# Mutations in a minibinder for a bacterial formyl transferase

Target, a bacterial formyl transferase: MTDWQQPSDGRLNVFVHELDKADETPIIKATAEVLDRHGCVVVDDESAADVAVAPLLTRKLPSQRLYAPALGTLIFHPSLLPRHRGPDAIRWAYRLKEPYTGATWFWADEKFDAGDICEMEVLDIRDGERPREFYERAVLPSAIRMLGWILTDLANGVVRRRPQNEEAATYESAIPRST

Starting minibinder: MNISIRLSDYAKDDDLFKIVQKAIEEFIELVKGNKDEEKDFEILKKFLEEFAEENGLSEEQKEVLKEILENFV

Folding the sequences together gives this model.
């Protein structure tokens, strides 16, 4: 149980992982924009943050960084966790011909893609839609929509944490790009 | 045809959320391959009946699951 208290001025302090890559990374740029719309204060120190967000994390974080923010660290994953833990989750949904998939914001812990769910959304893949088109139409907007819901909840003192169903977990290795 | 379902809207407690997750995961496995709205609708109806019986769902739990899965068709 967290000892965190919502800010008295209603303004969350948020650390954004890899924010320096926003100009070339649409989901990171869009994350910064939704934080601004919600009146959040973007901080440069995880220890000063109420929460950290990692919309597109490119490297494993040490445990002490994961837990430095008061509530912990939210990571975005483009699947219905625990389905498709690991890399290339969108491409695996396509390879397996899944007409429905989804997107998840989850609380990081020591395990990969296995922490408690904060928000989750089911998304459809349209006939003939390429993976990049699906990402731009559905996945990216879902990430931002859900983050908006999360920020509203946190401003009202609501923290959602639900364990993943380990029996349903799947993991697939990265898909080679040249083959 | 743009389906977007916020799962936290339907999960009032952790047990219900687990049931909902399990049902969605099993339904996706059942329909993967080729999407066919008419076939998916018939598959949905049969799946809901069988899943509810196999998992001993209350009528309230069955109604929640019905509302969620009907968004898939």
């Amino acid at each position: 149980m967290t000892d965190w208290q919502q800010p008295s001025d209603g303004r969350l302090n948020v650390f954004v992982h890899e924010l320096d890559k926003a100009d070339e990374t649409p989901i990171i740029k869009a994350t910064a924009e939704v934080l601004d719309r919600h009146g959040c204060v973007v901080v440069d120190d995880e220890s000063a943050a109420d929460v950290a967000v990692a919309p597109l994390l490119t490297r494993k974080l040490p445990s002490q960084r994961l837990y430095a923010p008061a509530l912990g660290t939210l990571i975005f994953h483009p699947s219905l966790l625990p389905r498709h833990r690991g890399p290339d989750a969108i491409r695996w949904a396509y390879r397996l011909k899944e007409p429905y998939t989804g997107a998840t914001w989850f609380w990081a812990d020591e395990k990969f893609d296995a922490g408690d769910i904060c928000e989750m959304e089911v998304l459809d893949i349209r006939d003939g839609e390429r993976p990049r088109e699906f990402y731009e139409r559905a996945v990216l907007p879902s990430a931002i929509r859900m983050l908006g819901w999360i920020l509203t909840d946190l401003a009202n003192g609501v923290v959602r944490r639900r364990p993943q169903n380990e029996e349903a977990a799947t993991y697939e290795s990265a898909i080679p790009r040249s083959t | 045809m743009n389906i977007s379902i916020r799962l936290s809207d339907y999960a009032k407690d952790d047990d219900l959320f687990k049931i909902v997750q399990k049902a969605i995961e099993e339904f996706i496995e059942l329909v993967k391959g080729n999407k066919d709205e008419e076939k998916d609708f018939e598959i949905l109806k049969k799946f809901l009946e069988e899943f509810a019986e196999e998992n001993g769902l209350s009528e309230e739990q069955k109604e929640v699951l019905k509302e969620i899965l009907e968004n898939f068709v």

All structures and effects were derived by comparing computed models, and none was measured.

## Design 1: K32F

In the starting binder, which served as the first template, loop residue Lys32 rested against the target's Glu98. The predicted binding outlook for K32F was strongly negative, and the template was retained.

Phe32 touched target Lys97, Glu98 and Pro99, but binder Ile28 and Val31 lost contact with target Glu98 and Tyr100, respectively. The ring may have found room at the expense of the preceding helix.

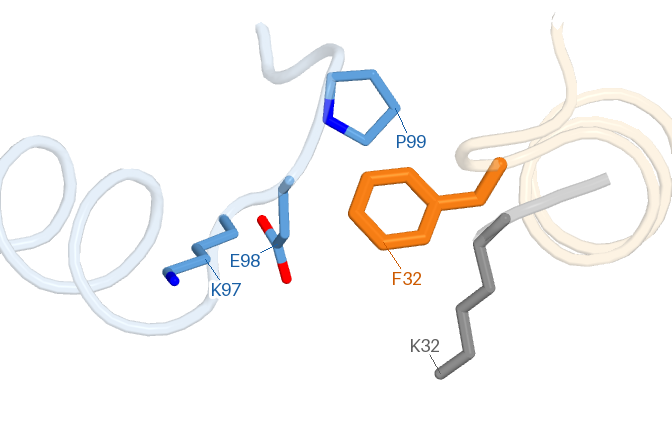
K32F near target Lys97, Glu98 and Pro99 (blue), with the old side chain (gray) overlaid on the pose of the new one (orange). Each close-up shows one of several predicted models, with close polar atoms joined by dashes; the text counts only contacts that most of the models share.

## Design 2: N2I+F17Y

Binder Asn2 hydrogen-bonded to target Arg137, and Phe17, in the binder's first helix, lay against target Arg162. The N2I+F17Y variant was expected to bind on par with the template and was not adopted.

Both new side chains packed against the same arginines, while binder Ser4 lost its hydrogen bonds and Ile3 left target Tyr100. These losses were apparently unimportant or offset.

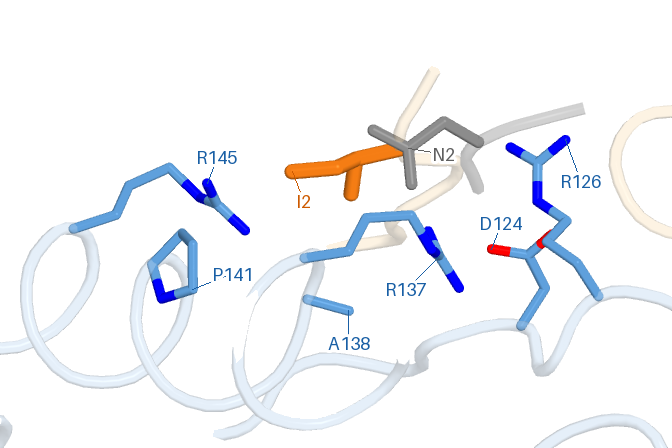
N2I near target Asp124, Arg126 and Arg137.

## Design 3: S4R+E29P

Ser4, in the binder's strand, hydrogen-bonded to target Glu121 and Arg145, while Glu29, in its first helix, formed a salt bridge with target Arg83. Given S4R+E29P, the binder was predicted to bind worse, so the template stood.

Arg4 placed a positive charge beside target Arg145, and Pro29 made no lasting contact. Repulsion, the missing salt bridge and proline's disruption of helices could each have contributed.

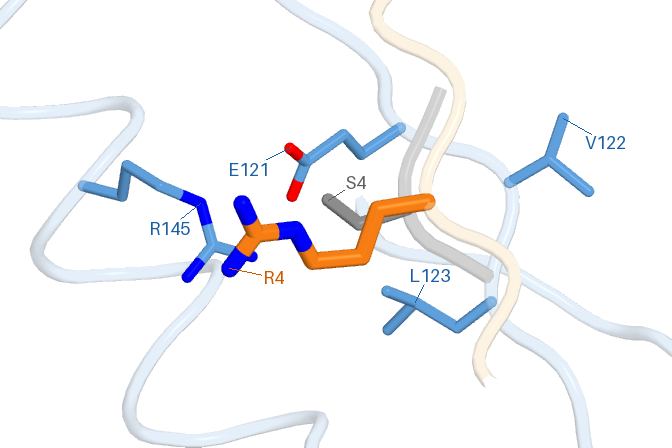
S4R near target Glu121, Val122, Leu123 and Arg145.

## Design 4: A11E+Q21K

The backbone of binder loop residue Ala11 hydrogen-bonded to target Arg162, and binder Gln21, in the first helix, only grazed the target around Pro82 and Asn165. For A11E+Q21K, the predicted call was greatly reduced binding, and the pair was dropped.

The variant could not be placed reliably on the target, leaving no contacts to explain the loss.

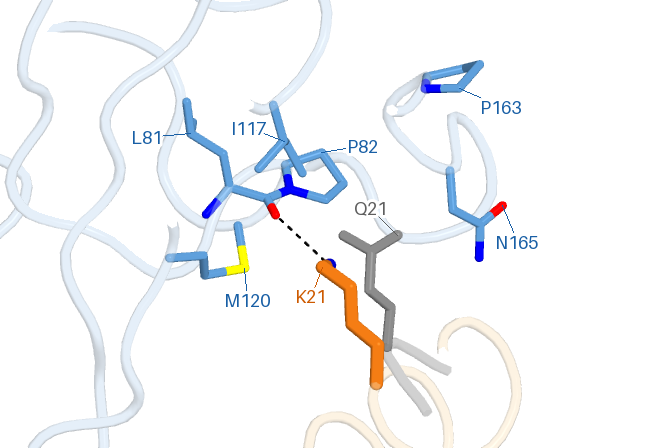
Q21K near target Pro82, Met120, Pro163 and Asn165.

## Design 5: I3V+E25S

Binder strand residue Ile3 paired its backbone with target Asp124 and touched both that residue and Tyr100. Glu25, in the binder's first helix, lay against target Arg83 and Ala168. With I3V+E25S, the template was predicted to be far outperformed, and this design replaced it.

Val3 kept the backbone pairing but no longer reached Tyr100, while Ser25 hydrogen-bonded to Arg83 through both side chain and backbone. Binder Asp13, Asp14 and Phe17 gained contacts with target Arg162, Pro163 and Met120, respectively. Smaller side chains may have let the helix settle more favorably, although neither mutation was tested alone.

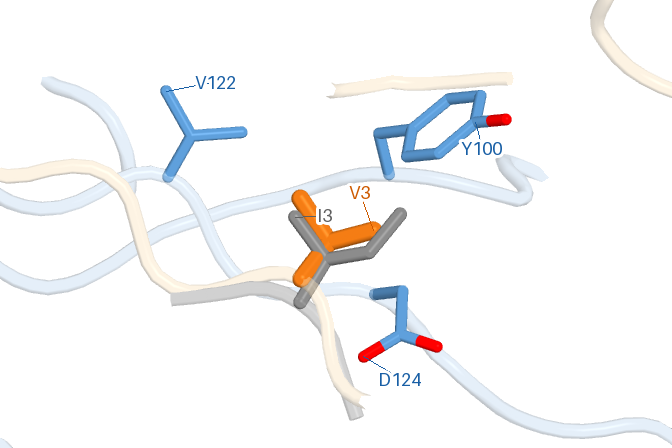
I3V near target Tyr100, Val122 and Asp124.

## Design 6: N2D+S8N

In the loops flanking the binder's strand, Asn2 and Ser8 hydrogen-bonded to target Arg137 and Glu119, respectively. The computed binding outlook for N2D+S8N was positive, and the design became the template.

Asp2 formed salt bridges with target Arg126 and Arg137, which plausibly outweighed repulsion from target Asp124. The longer Asn8 kept the bond to Glu119 and added others to target Arg162 and the Cys118 backbone. Either mutation could have supplied the gain.

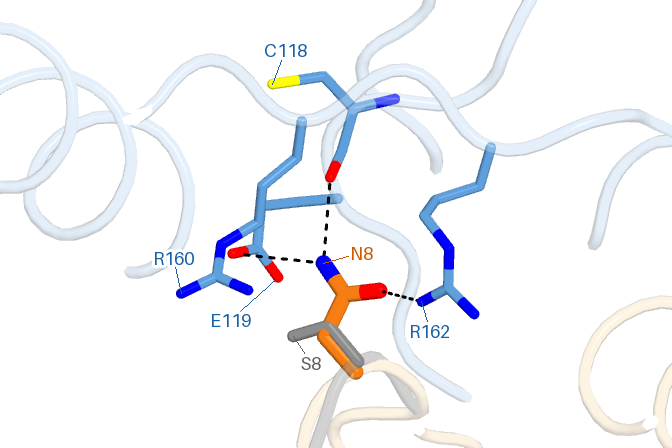
S8N near target Cys118, Glu119, Arg160 and Arg162.

## Design 7: D2Y+Q21R

Binder Asp2 bridged target Arg126 and Arg137. Binder Gln21 now nestled against target Pro82, Gln164 and Asn165, hydrogen-bonding to the backbone of Pro163 and Asn165. The D2Y+Q21R variant was expected to bind far more weakly than the template and was set aside.

No dependable arrangement of the complex emerged. Tyrosine lacks the charge for salt bridges, but the effects of the two mutations could not be separated here.

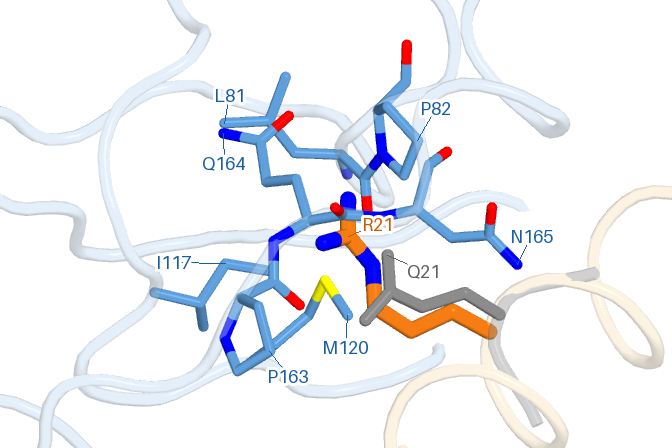
Q21R overlaid on the earlier pose, near target Pro82, Pro163, Gln164 and Asn165.

## Design 8: Q21R

Here only binder Gln21, the partner of the target backbone at Pro163 and Asn165, was changed. Given Q21R, the binder was predicted to bind far worse, and glutamine stayed.

Arg21 bonded instead to the backbone of target Leu80 and Leu81 and touched Met120, while binder Lys18 lost its hold on target Pro163 and Asn165. The longer, charged side chain apparently could not replace the amide that secured the helix to this loop.

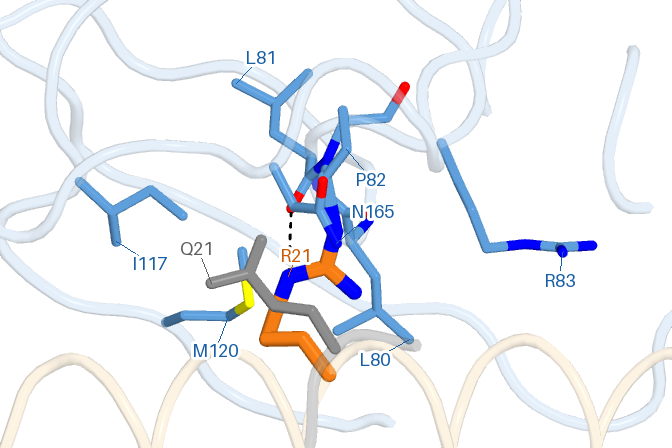
Q21R near target Leu80, Leu81, Met120 and Asn165.

## Design 9: S4I

In this template, binder Ser4 only skimmed the target's Glu121 to Leu123 stretch and Arg145. The predicted call for S4I was essentially unchanged binding, and serine was kept.

Ile4 packed against target Leu123, and binder Val3 and Glu38 gained contacts, but binder Leu7 and Val31 left target Val122 and Tyr100, respectively. Gains and losses may have cancelled.

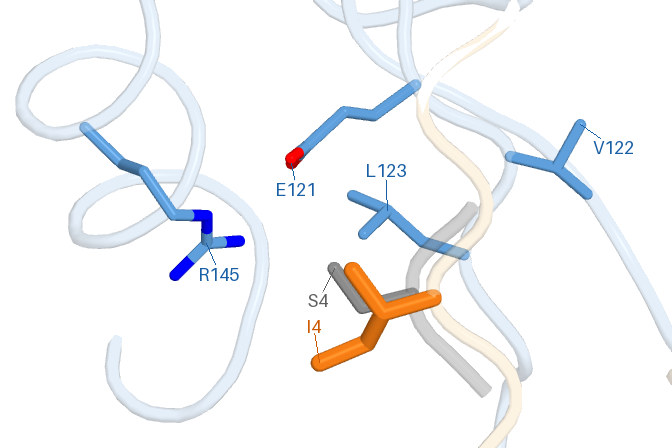
S4I near target Glu121, Val122, Leu123 and Arg145.

## Design 10: V31Q

Val31, at the end of the binder's first helix, leaned on target Pro99 and Tyr100. With V31Q, the template was matched in predicted binding and remained in place.

Gln31 touched only Pro99, suggesting that this position's contact with Tyr100 was dispensable.

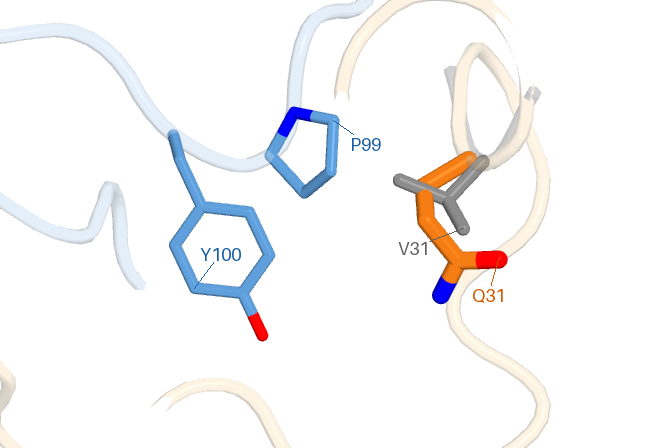
V31Q near target Pro99 and Tyr100.

## Design 11: R6M+E29L

Binder strand residue Arg6 formed a salt bridge with target Glu119 and lay against Trp149, close to Arg160. Binder Glu29 paired with target Arg83, near Glu98. The predicted binding outlook for R6M+E29L was strongly negative, and both mutations were discarded.

The variant's position on the target was uncertain. Removing both charged partners probably cost more than any relief of like-charge repulsion, though the share of each remained unknown.

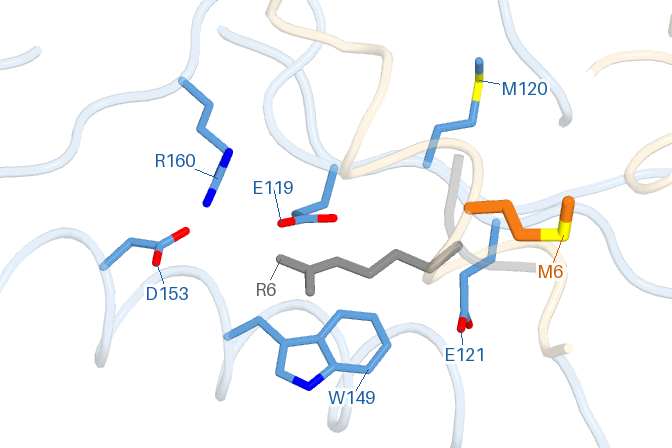
R6M overlaid on the earlier pose, near target Glu119, Trp149, Asp153 and Arg160.

## Design 12: V3M+F72N

Binder Val3 paired with target Asp124. Phe72, in the binder's third helix, covered target Tyr100 and Val122 and made a backbone hydrogen bond to the tyrosine. The V3M+F72N variant was expected to bind much more weakly than the template and was not retained.

Met3 preserved the pairing and reached Tyr100, whereas Asn72 had no persistent contact. Binder Asn8 and Asp13 also lost their bonds to target Arg162. A short polar residue probably suited the hydrophobic patch poorly, although Met3 may have contributed.

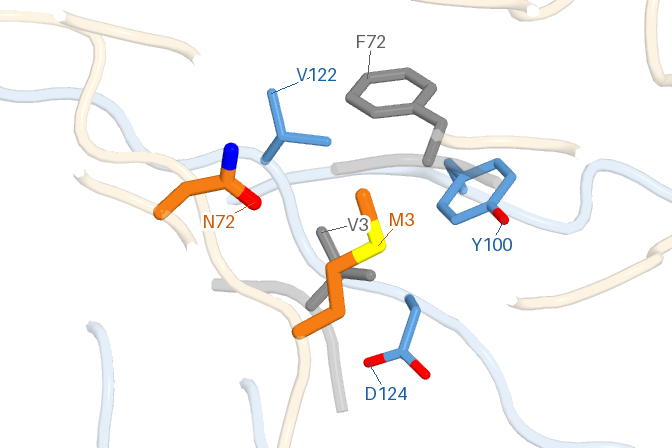
V3M+F72N near target Tyr100, Val122 and Asp124.

## Design 13: Q21K

The amide of binder Gln21 bonded to the target backbone at Pro163 and Asn165. Given Q21K alone, the binder was predicted to bind far worse, leaving the template unchanged.

Lys21 lay against target Met120 without those bonds, and binder Asp14 and Lys18 lost contacts with the target's Pro163 loop. As with arginine, a long cation seemed to loosen this part of the helix from the target.

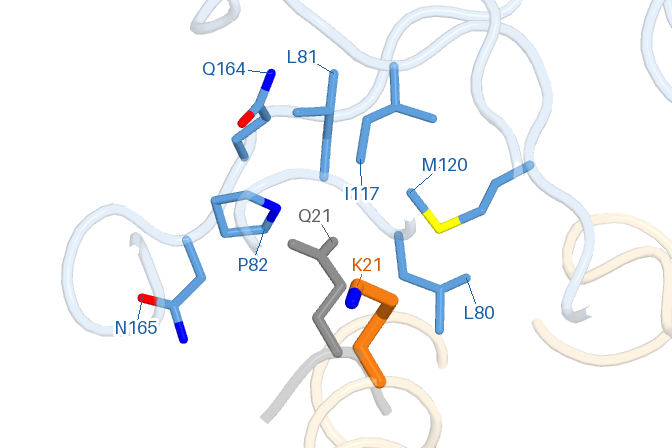
Q21K near target Pro82, Met120, Gln164 and Asn165.

## Design 14: N8S+K18L

Binder Asn8 hydrogen-bonded to target Cys118, Glu119 and Arg162, while Lys18, in the binder's first helix, touched target Pro163 and Asn165. For N8S+K18L, the predicted call was no appreciable change in binding, and the template was kept.

Leu18 reproduced lysine's packing and backbone hydrogen bond, so those contacts apparently needed no charge. Ser8 made only glancing contact. This hinted that Asp2 had mattered more in design 6, unless Leu18 masked a loss here.

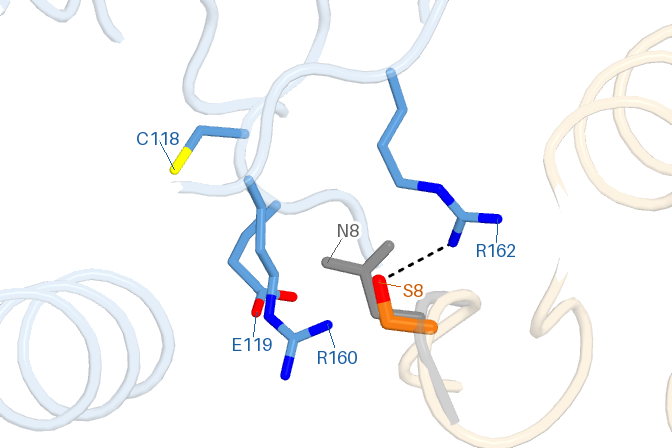
N8S near target Cys118, Glu119, Arg160 and Arg162.

## Design 15: F72M

The ring of binder Phe72 rested on target Tyr100 and Val122. With F72M, the template was predicted to be outperformed, and the mutation was carried forward.

Met72 kept both contacts and the backbone hydrogen bond to Tyr100. Binder Lys35 gained packing against target Pro99 and a salt bridge with target Asp124. A flexible hydrophobic side chain may have covered the patch while allowing a better fit nearby.

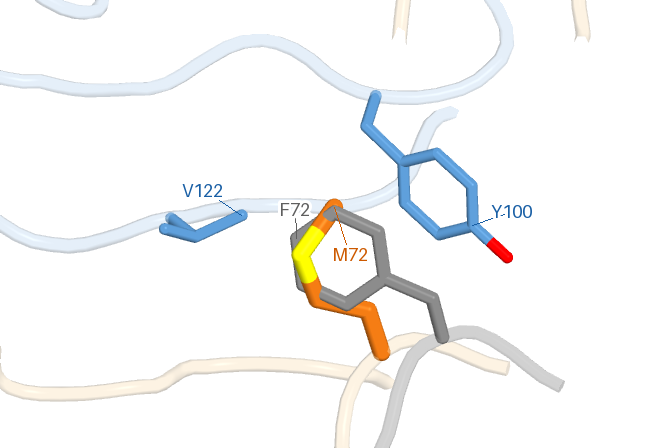
F72M near target Tyr100 and Val122.

## The final design: N2D+I3V+S8N+E25S+F72M

Design 15 was the best overall, with a confidently modelled interface and far better predicted binding than the starting binder.

Final sequence: MDVSIRLNDYAKDDDLFKIVQKAISEFIELVKGNKDEEKDFEILKKFLEEFAEENGLSEEQKEVLKEILENMV

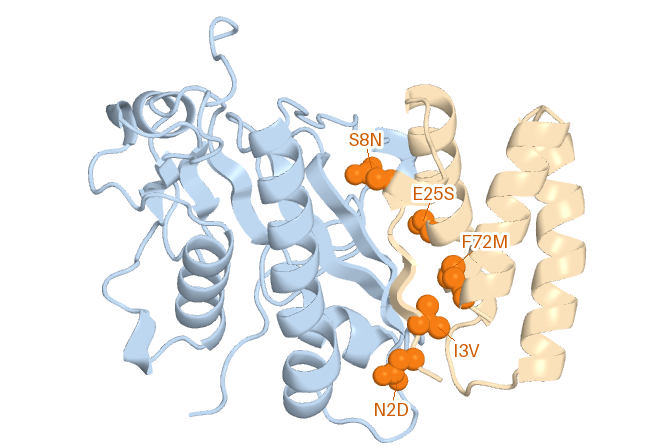
The final complex, with the target pale blue, the binder pale orange and the mutated side chains as orange spheres.

## What the predictions favored

The best models paired the backbones of binder residues 3, 5 and 7 with target Asp124, Val122 and Met120. Around this strand, they favored an acid at binder position 2, facing target Arg126 and Arg137, introduced together with Asn8. The largest gain came jointly from smaller residues at binder positions 3 and 25, the latter hydrogen-bonding to target Arg83.

Single mutations gave the clearest preferences: a neutral glutamine at binder position 21, bonded to the target backbone, and hydrophobic methionine over phenylalanine at 72, against target Tyr100 and Val122. Isoleucine at 4 and glutamine at 31 were tolerated without benefit.

The predictions argued against lysine or arginine at binder position 21 and phenylalanine at 32. On the less direct evidence of paired mutations, they also favored keeping the salt bridges from binder Arg6 and Glu29 to target Glu119 and Arg83, and avoiding arginine at 4, proline at 29 and asparagine at 72.